# Substitutions in an antibody Fv directed at an archaeal methyltransferase domain

The target was a methyltransferase domain-containing protein from Archaea, and the sequence used may represent a single domain of it.

Target sequence: MISKMHIEASDKILDMGAGTGRNVLLMLEYLEKGEVIGLEVGAEMKTQFGENASQYDNLTFRVLRIEQELPFEGAIDKVFISFTLHGFKQKDRINIIENAHRALKTGGKFFILDYNEFDLSKKPAFVGLYLV

The modelled site consisted mostly of loops and adjoining strands, and the binder was an antibody Fv of 220 residues.

Starting design: VH: DVQLQESGPSLVKPSQTLSLTCSVTGDSIRYSAWSWIRKFPGNRLEYMGYVDDEDDTYYNPSLKSRISITRDTSKNQYYLDLNSVTTEDTATYYCANKAQFYWGQGTLVTVSA VL: DIVLTQSPATLSVTPGNSVSLSCRASQSIKNVLHWYQQKSHESPRLLIKYASKSLSGIPSRFSGSGSGTDFTLSINSVETEDFGMYFCQQKYSDPRTFGGGTKLEIK

Here is the predicted structure of the unmutated complex.
Amino acid sequence: MISKMHIEASDKILDMGAGTGRNVLLMLEYLEKGEVIGLEVGAEMKTQFGENASQYDNLTFRVLRIEQELPFEGAIDKVFISFTLHGFKQKDRINIIENAHRALKTGGKFFILDYNEFDLSKKPAFVGLYLV
Amino acid sequence: DVQLQESGPSLVKPSQTLSLTCSVTGDSIRYSAWSWIRKFPGNRLEYMGYVDDEDDTYYNPSLKSRISITRDTSKNQYYLDLNSVTTEDTATYYCANKAQFYWGQGTLVTVSA
Amino acid sequence: DIVLTQSPATLSVTPGNSVSLSCRASQSIKNVLHWYQQKSHESPRLLIKYASKSLSGIPSRFSGSGSGTDFTLSINSVETEDFGMYFCQQKYSDPRTFGGGTKLEIK
Repeated sequence: MISKMHIEASDKILDMGAGTGRNVLLMLEYLEKGEVIGLEVGAEMKTQFGENASQYDNLTFRVLRIEQELPFEGAIDKVFISFTLHGFKQKDRINIIENAHRALKTGGKFFILDYNEFDLSKKPAFVGLYLV
Repeated sequence: DVQLQESGPSLVKPSQTLSLTCSVTGDSIRYSAWSWIRKFPGNRLEYMGYVDDEDDTYYNPSLKSRISITRDTSKNQYYLDLNSVTTEDTATYYCANKAQFYWGQGTLVTVSA
Repeated sequence: DIVLTQSPATLSVTPGNSVSLSCRASQSIKNVLHWYQQKSHESPRLLIKYASKSLSGIPSRFSGSGSGTDFTLSINSVETEDFGMYFCQQKYSDPRTFGGGTKLEIK
């Protein structure tokens, strides 16, 4: 799935709801000059990556609520969110999408991976790819 | 295109504070971590520390309470303050991002009476 | 602190020949070892990260190998623009530390 983002080595990536950090590690394999910013990470995962922070000098974790106003404006090449939107009410989903749009540079891309129709009993499916 | 440029005095007297500015163009410093590194006469490099996007810092224990790294996102600049310098602090000082992909050109600071 | 020992301190080579530069760590740093080139009056330039991962735009004649404590930077068919200083750096444990450097010079 991450390969479908066509990550460039210089991309600055915002992972909204980084959770366990698995996708972050995959994204880092594509980066040279670029960076990943992970949001809403679990406390255990922040501690685990903190112990290995020197190895991943292009990785930053921040504890921010993605449905509230975020401090990113026109700075991000690619925004990614996986298995997170289905857990929010529609008002909050709109806020999250608006935050992603505000964070993106001109020509930036927003990637969503979630359950089809947001039903947790079904297998994951690619929900959408959005260009800004 | 990201570029870093050091500025500040080239001569500092012992016991004074060495203060340098790194000006960054081509990207915002707000969302990343930014480092200072120095090269002594004789080609020995020392990683001094960084300031991150939450204003948290890491400092090399060799520099402990003498070092302060701060930033001003409105000016897109970050700073090095090194207190109580001696002649042993004579070095070329580089600013660089935390990944050390982007470097400034370096500025020689001489500590001499 | 983790000490990195680079050898030789100076390496004289005729252009066209191949060379290997050594970096040895005082304890295992897994693969978290990076190589920089610094030419006269220039800033360091990152060549290789994680022991063997070459950056885009770096000539293919540069390659890195090793893990644990023993690391090598190889330059096949050295060119005149390759002369200068080479430093290894570990980012496995804080503080990040550099080796003492190897000077690559014309024979």

On the target, the site took in loop residues L31 to K33, Q55 to N58, P71 to E73 and A75, strand residues K12, E35, I37, T60 and R62, and the helical residue S54. Numbering here runs sequentially along each chain and follows no antibody convention. Every structure was predicted, and every judgement of binding was computed from those structures rather than measured. Each variant was compared with the baseline, meaning the best design obtained up to that point.

## Heavy-chain CDR-H2 and the target loop around Q55

The first variant carried heavy-chain E54I, replacing a CDR-H2 glutamate that lay against target R62. With this substitution included, the binder was predicted to outbind the starting design. The isoleucine kept the contact, and nearby heavy-chain D52 gained a salt bridge to R62. Since heavy-chain D53 already paired with this arginine, the loop may have profited more from nonpolar surface than from another acidic group. E54I was carried forward.

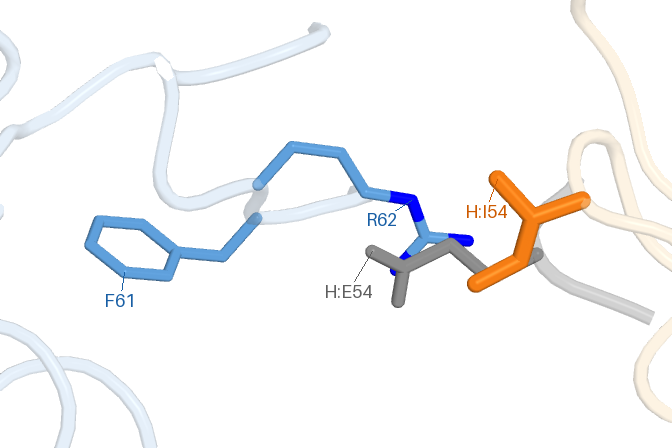
Heavy-chain E54I is shown beside target F61 and R62, with the old side chain in gray, the new one in orange and target residues in blue. Dashes in these pictures mark polar contacts in a single prediction; a bond that most other predictions lack is treated as absent in the text.

Light-chain Y50N replaced a CDR-L2 tyrosine that rested on target Y56. Carrying it, the binder was expected to attach about as firmly as the baseline, which was retained. The asparagine made no stable contact with the target, and light-chain R96 ceased to pack against target D57. The contact between the aromatic residues therefore seemed to contribute little.

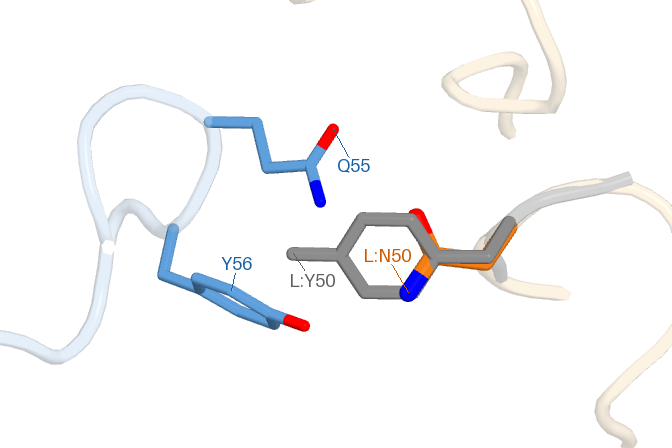
Light-chain Y50N is shown with target Q55 and Y56.

In CDR-L1, light-chain V32L lengthened a side chain that touched target Q55. The predicted outcome was no real change in binding, and valine was kept. Leucine met the same glutamine, while heavy-chain F101 lost its contact with target E32. The added nonpolar bulk apparently found nothing further to bury beside this polar residue.

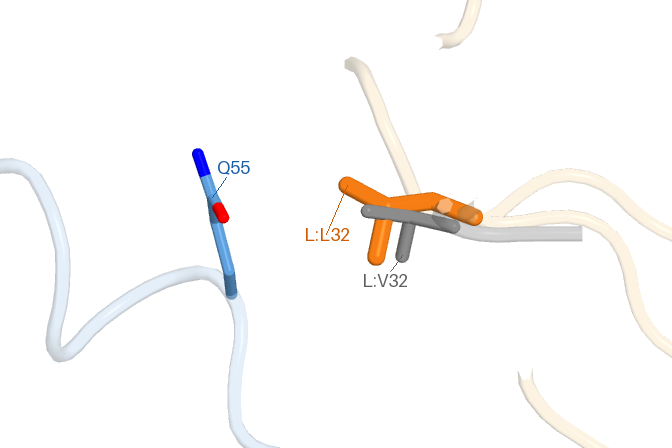
Light-chain V32L is shown with target Q55.

Light-chain Y50V exchanged the tyrosine lying on target Y56 for a small, branched hydrophobic residue. The computed verdict was essentially no change, so the baseline stood. Like asparagine, valine had no lasting contact with the target, and light-chain R96 again lost its packing on target D57. Similar results from polar and nonpolar replacements strengthened the inference that the ring was dispensable.

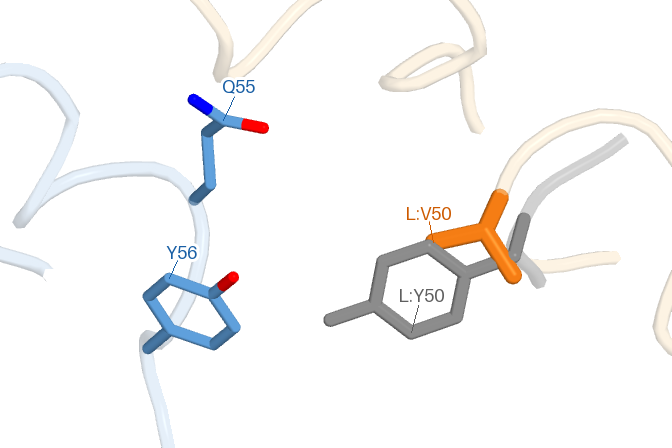
Light-chain Y50V is shown with target Q55 and Y56.

Heavy-chain K98R altered a CDR-H3 lysine that leaned against target D57. With arginine in place, the binder was predicted to track the baseline closely, and the substitution was not adopted. Arginine packed against D57 as lysine had, while heavy-chain F101 lost its contact with target E32. Either long, basic side chain appeared able to fill the position.

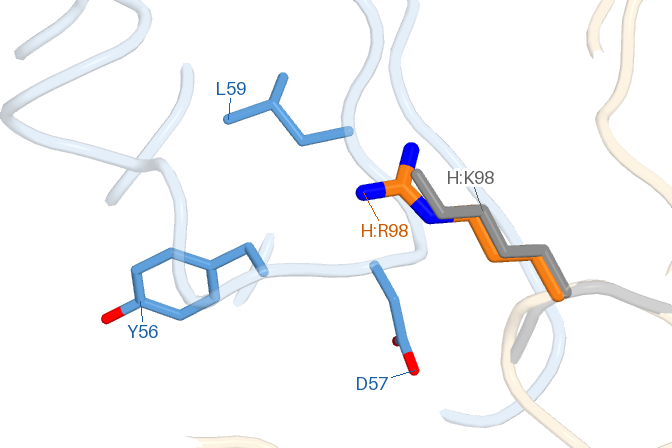
Heavy-chain K98R is shown with target Y56, D57 and L59.

## The heavy-chain loops facing K12, K33, R62 and F72

Heavy-chain S28T added a methyl group to a CDR-H1 serine that only grazed target K12. Carrying this substitution, the binder was predicted to attach more firmly. The threonine brushed target A75 as well as K12, but such marginal contacts did not readily explain the gain. One possibility was that the branched side chain steadied the loop, in which heavy-chain D27 formed a salt bridge with K12. S28T joined E54I in the baseline.

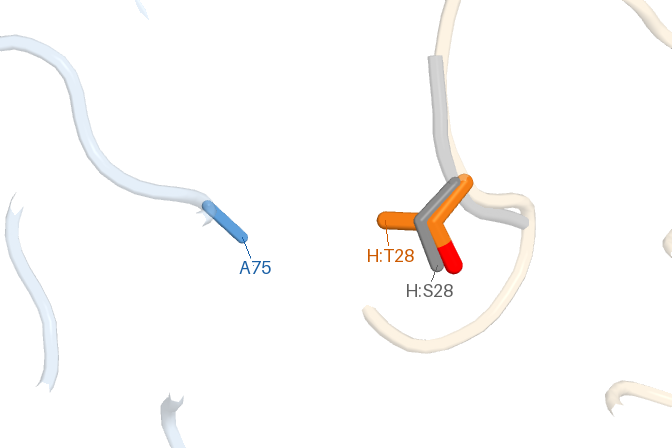
Heavy-chain S28T is shown with target A75.

Heavy-chain I54E restored the original glutamate where isoleucine had been lying against target R62. The modelled outcome was a loss of binding, and isoleucine stayed. The loss came even though the glutamate now formed a salt bridge with R62. An exposed ion pair must repay the cost of displacing water, and placing another carboxylate beside heavy-chain D52 and D53 may have made the balance less favorable still.

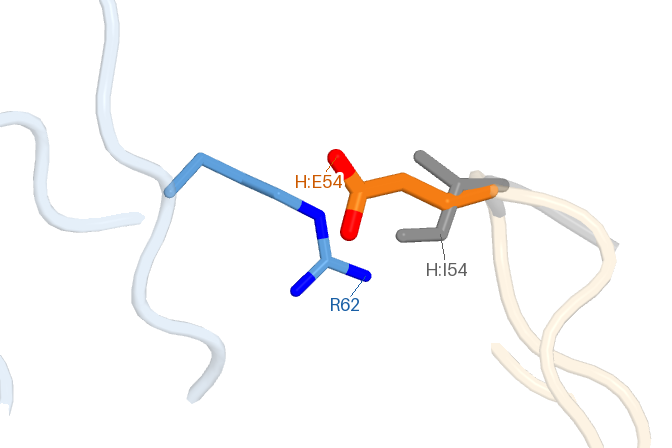
Heavy-chain I54E is shown with target R62.

Heavy-chain Y31H changed a CDR-H1 tyrosine that hydrogen-bonded to the backbone of target P71 and E73 and sat against F72 and A75. The prediction was for no appreciable change in binding, and tyrosine was retained. Histidine preserved only the packing on F72. This suggested that the backbone hydrogen bonds added little net stability, perhaps because water could satisfy the same groups.

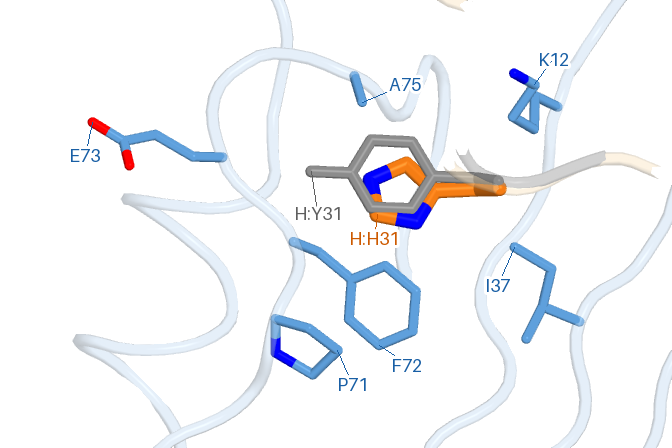
Heavy-chain Y31H is shown with target K12, I37, P71, F72, E73 and A75.

In CDR-H3, heavy-chain Y102R replaced a tyrosine that lay along target K33. With this substitution present, the binder was predicted to underperform the baseline, and the variant was set aside. Arginine scarcely reached K33, although light-chain K49 gained a hydrogen bond to the backbone of target E32. An aromatic ring offers a good surface for a lysine side chain, so the loss plausibly reflected poorer packing together with repulsion between positive charges.

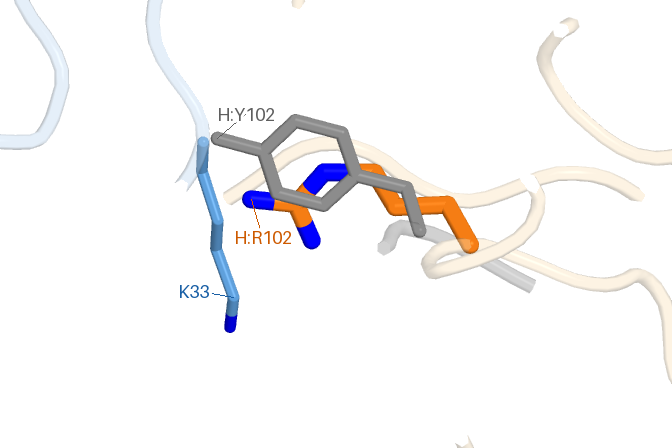
Heavy-chain Y102R is shown with target K33.

Heavy-chain I54T put a smaller, more polar residue in place of the isoleucine contacting target R62. The resulting binder was expected to attach less firmly, leaving the baseline unchanged. Threonine still packed against the arginine, so the mere presence of that contact did not account for the difference. Taken with the glutamate comparisons, the result implied that a substantial nonpolar surface mattered here, and that a branched shape alone was insufficient.

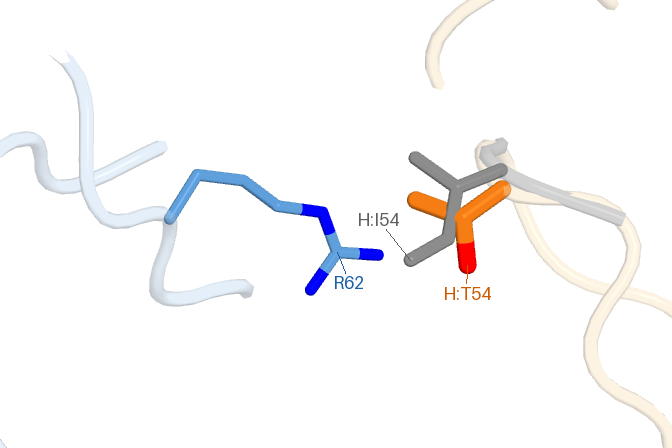
Heavy-chain I54T is shown with target R62.

Heavy-chain Y31N removed the aromatic residue that touched target F72 and A75 and bonded to the backbone of P71 and E73. The computed outcome was no real change in binding, and the baseline again kept tyrosine. Asparagine maintained the hydrogen bond to P71 and the contact with F72. All the residues examined at this position reached F72, which may have been all that was required of them.

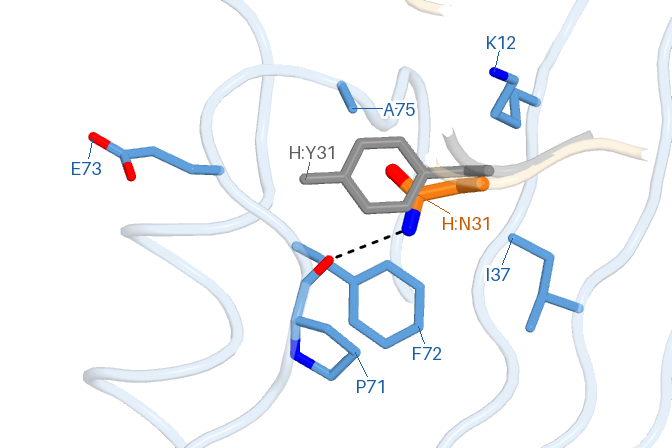
Heavy-chain Y31N is shown with target K12, I37, P71, F72, E73 and A75.

## Light-chain CDR-L3 and target D57

Light-chain K91D reversed the charge of a lysine that both packed against target D57 and formed a salt bridge with it. The predicted verdict was a loss of binding, and lysine was kept. The new aspartate placed a negative charge close to D57, and light-chain R96 also lost its salt bridge to that residue. Light-chain K49 left the backbone of target L31 to pair with D57, while light-chain K53 took over the hydrogen bond to L31. This rearrangement apparently could not compensate for disrupting the positive surroundings of D57.

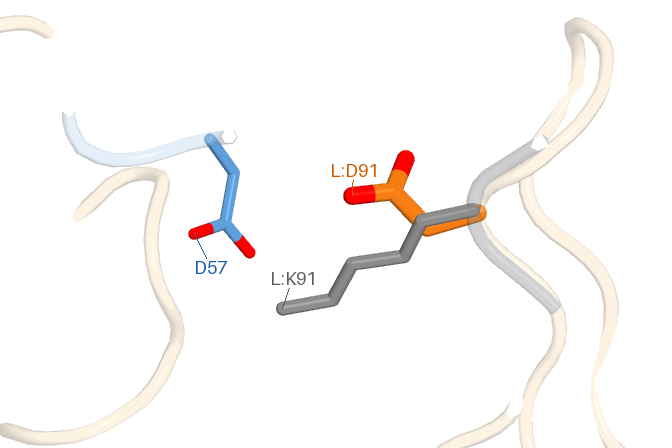
Light-chain K91D is shown with target D57.

Light-chain D94Y replaced an aspartate that had no consistent contact with the target. With tyrosine included, the binder was predicted to outbind the baseline. The ring touched target S54 and D57 only lightly, but further contacts appeared elsewhere. Heavy-chain A99 settled against target D57, light-chain Y92 met target Q55, and light-chain R96 hydrogen-bonded to the backbone of target S54. Removing a negative charge near D57 may have let the surfaces fit more closely, although that effect could not be separated from the addition of the ring. D94Y was carried forward.

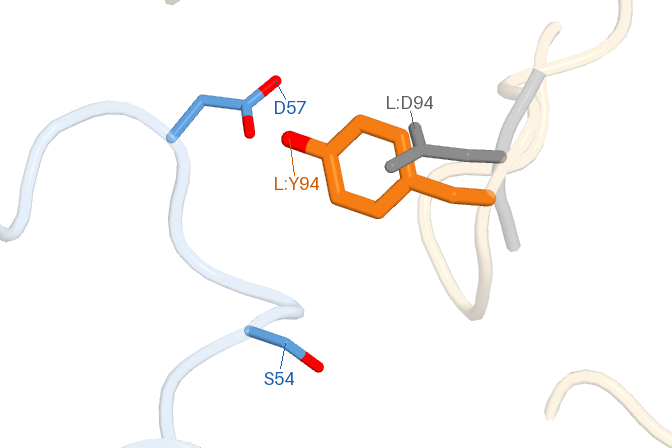
Light-chain D94Y is shown with target S54 and D57.

## The target loop from L31 to K33

Light-chain L55H changed a CDR-L2 leucine that rested against target E32. Carrying histidine, the binder was predicted to attach less firmly, so leucine remained. Histidine kept the packing and added a hydrogen bond to E32, and light-chain K49 gained a salt bridge to the same glutamate. Light-chain S56, however, traded a hydrogen bond to E32 for simple packing. The contacts gave no clear explanation, but the disturbed serine and the cost of burying a polar ring may have outweighed the new interactions.

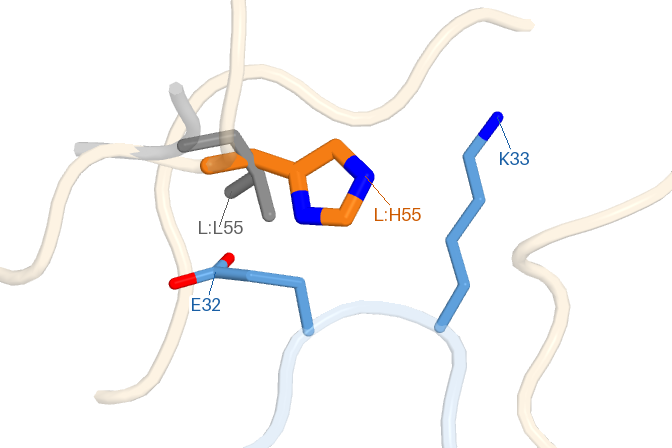
Light-chain L55H is shown with target E32 and K33.

Light-chain K49Y replaced a framework lysine that donated a hydrogen bond to the backbone of target L31. The modelled outcome was essentially unchanged binding, and the substitution was not taken up. Tyrosine lacked that bond and made only glancing contact with target L31 and E32, suggesting that the lysine was a minor contributor.

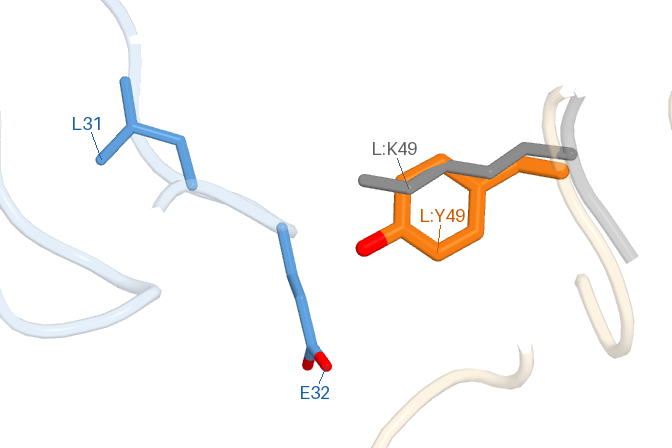
Light-chain K49Y is shown with target L31 and E32.

Heavy-chain F101W enlarged a CDR-H3 ring that lay across target E32 and K33. The computed verdict was no real change, and phenylalanine was retained. Tryptophan covered the same residues, so the smaller ring probably already occupied the useful surface.

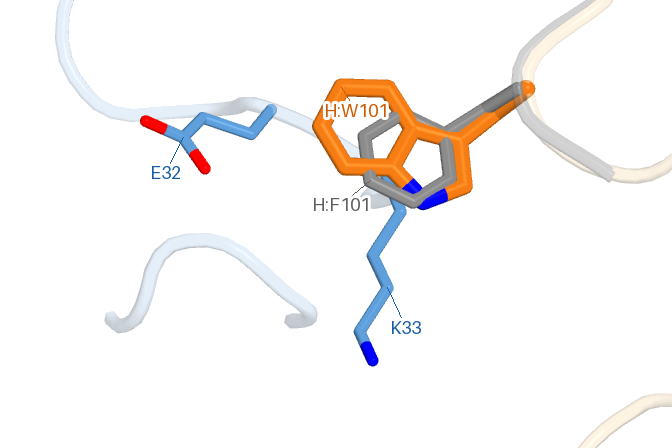
Heavy-chain F101W is shown with target E32 and K33.

## The interface as a whole

The best design combined heavy-chain S28T and E54I with light-chain D94Y. It was predicted to bind far better than the starting design, and its interface was modelled with confidence.

Final design: VH: DVQLQESGPSLVKPSQTLSLTCSVTGDTIRYSAWSWIRKFPGNRLEYMGYVDDIDDTYYNPSLKSRISITRDTSKNQYYLDLNSVTTEDTATYYCANKAQFYWGQGTLVTVSA VL: DIVLTQSPATLSVTPGNSVSLSCRASQSIKNVLHWYQQKSHESPRLLIKYASKSLSGIPSRFSGSGSGTDFTLSINSVETEDFGMYFCQQKYSYPRTFGGGTKLEIK

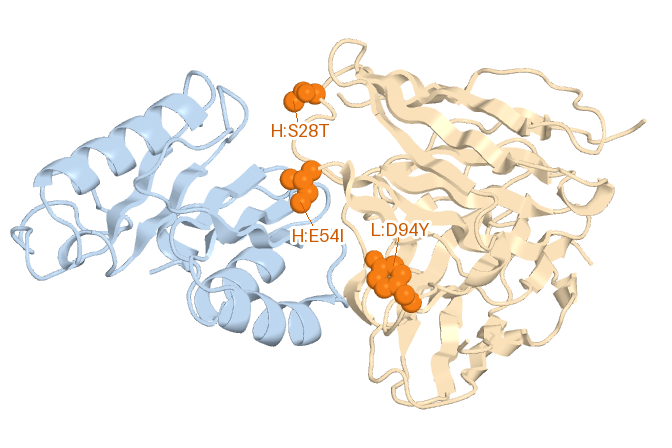
The whole final complex is shown with the target in pale blue, the binder in pale orange and the side chains that differ from the start as orange spheres.

The predictions favored a binder that met the target's charged residues with both complementary charge and nonpolar surface. Around target D57, this meant basic side chains at light-chain 91 and 96, with tyrosine preferred to aspartate at light-chain 94. Around target R62, it meant a hydrophobic isoleucine at heavy-chain 54 beside the salt bridges of heavy-chain D52 and D53, although those aspartates, like light-chain R96, were never varied. Target E32 and K33 were best served by leucine at light-chain 55 and an aromatic tyrosine at heavy-chain 102, and threonine was preferred to serine at heavy-chain 28. Heavy-chain positions 31, 98 and 101 and light-chain positions 32, 49 and 50 tolerated the replacements examined without benefiting from them.

The predictions disfavored acidic residues near target D57, arginine opposite target K33, and polar replacements for heavy-chain I54 or light-chain L55, even where these offered a new salt bridge or hydrogen bond.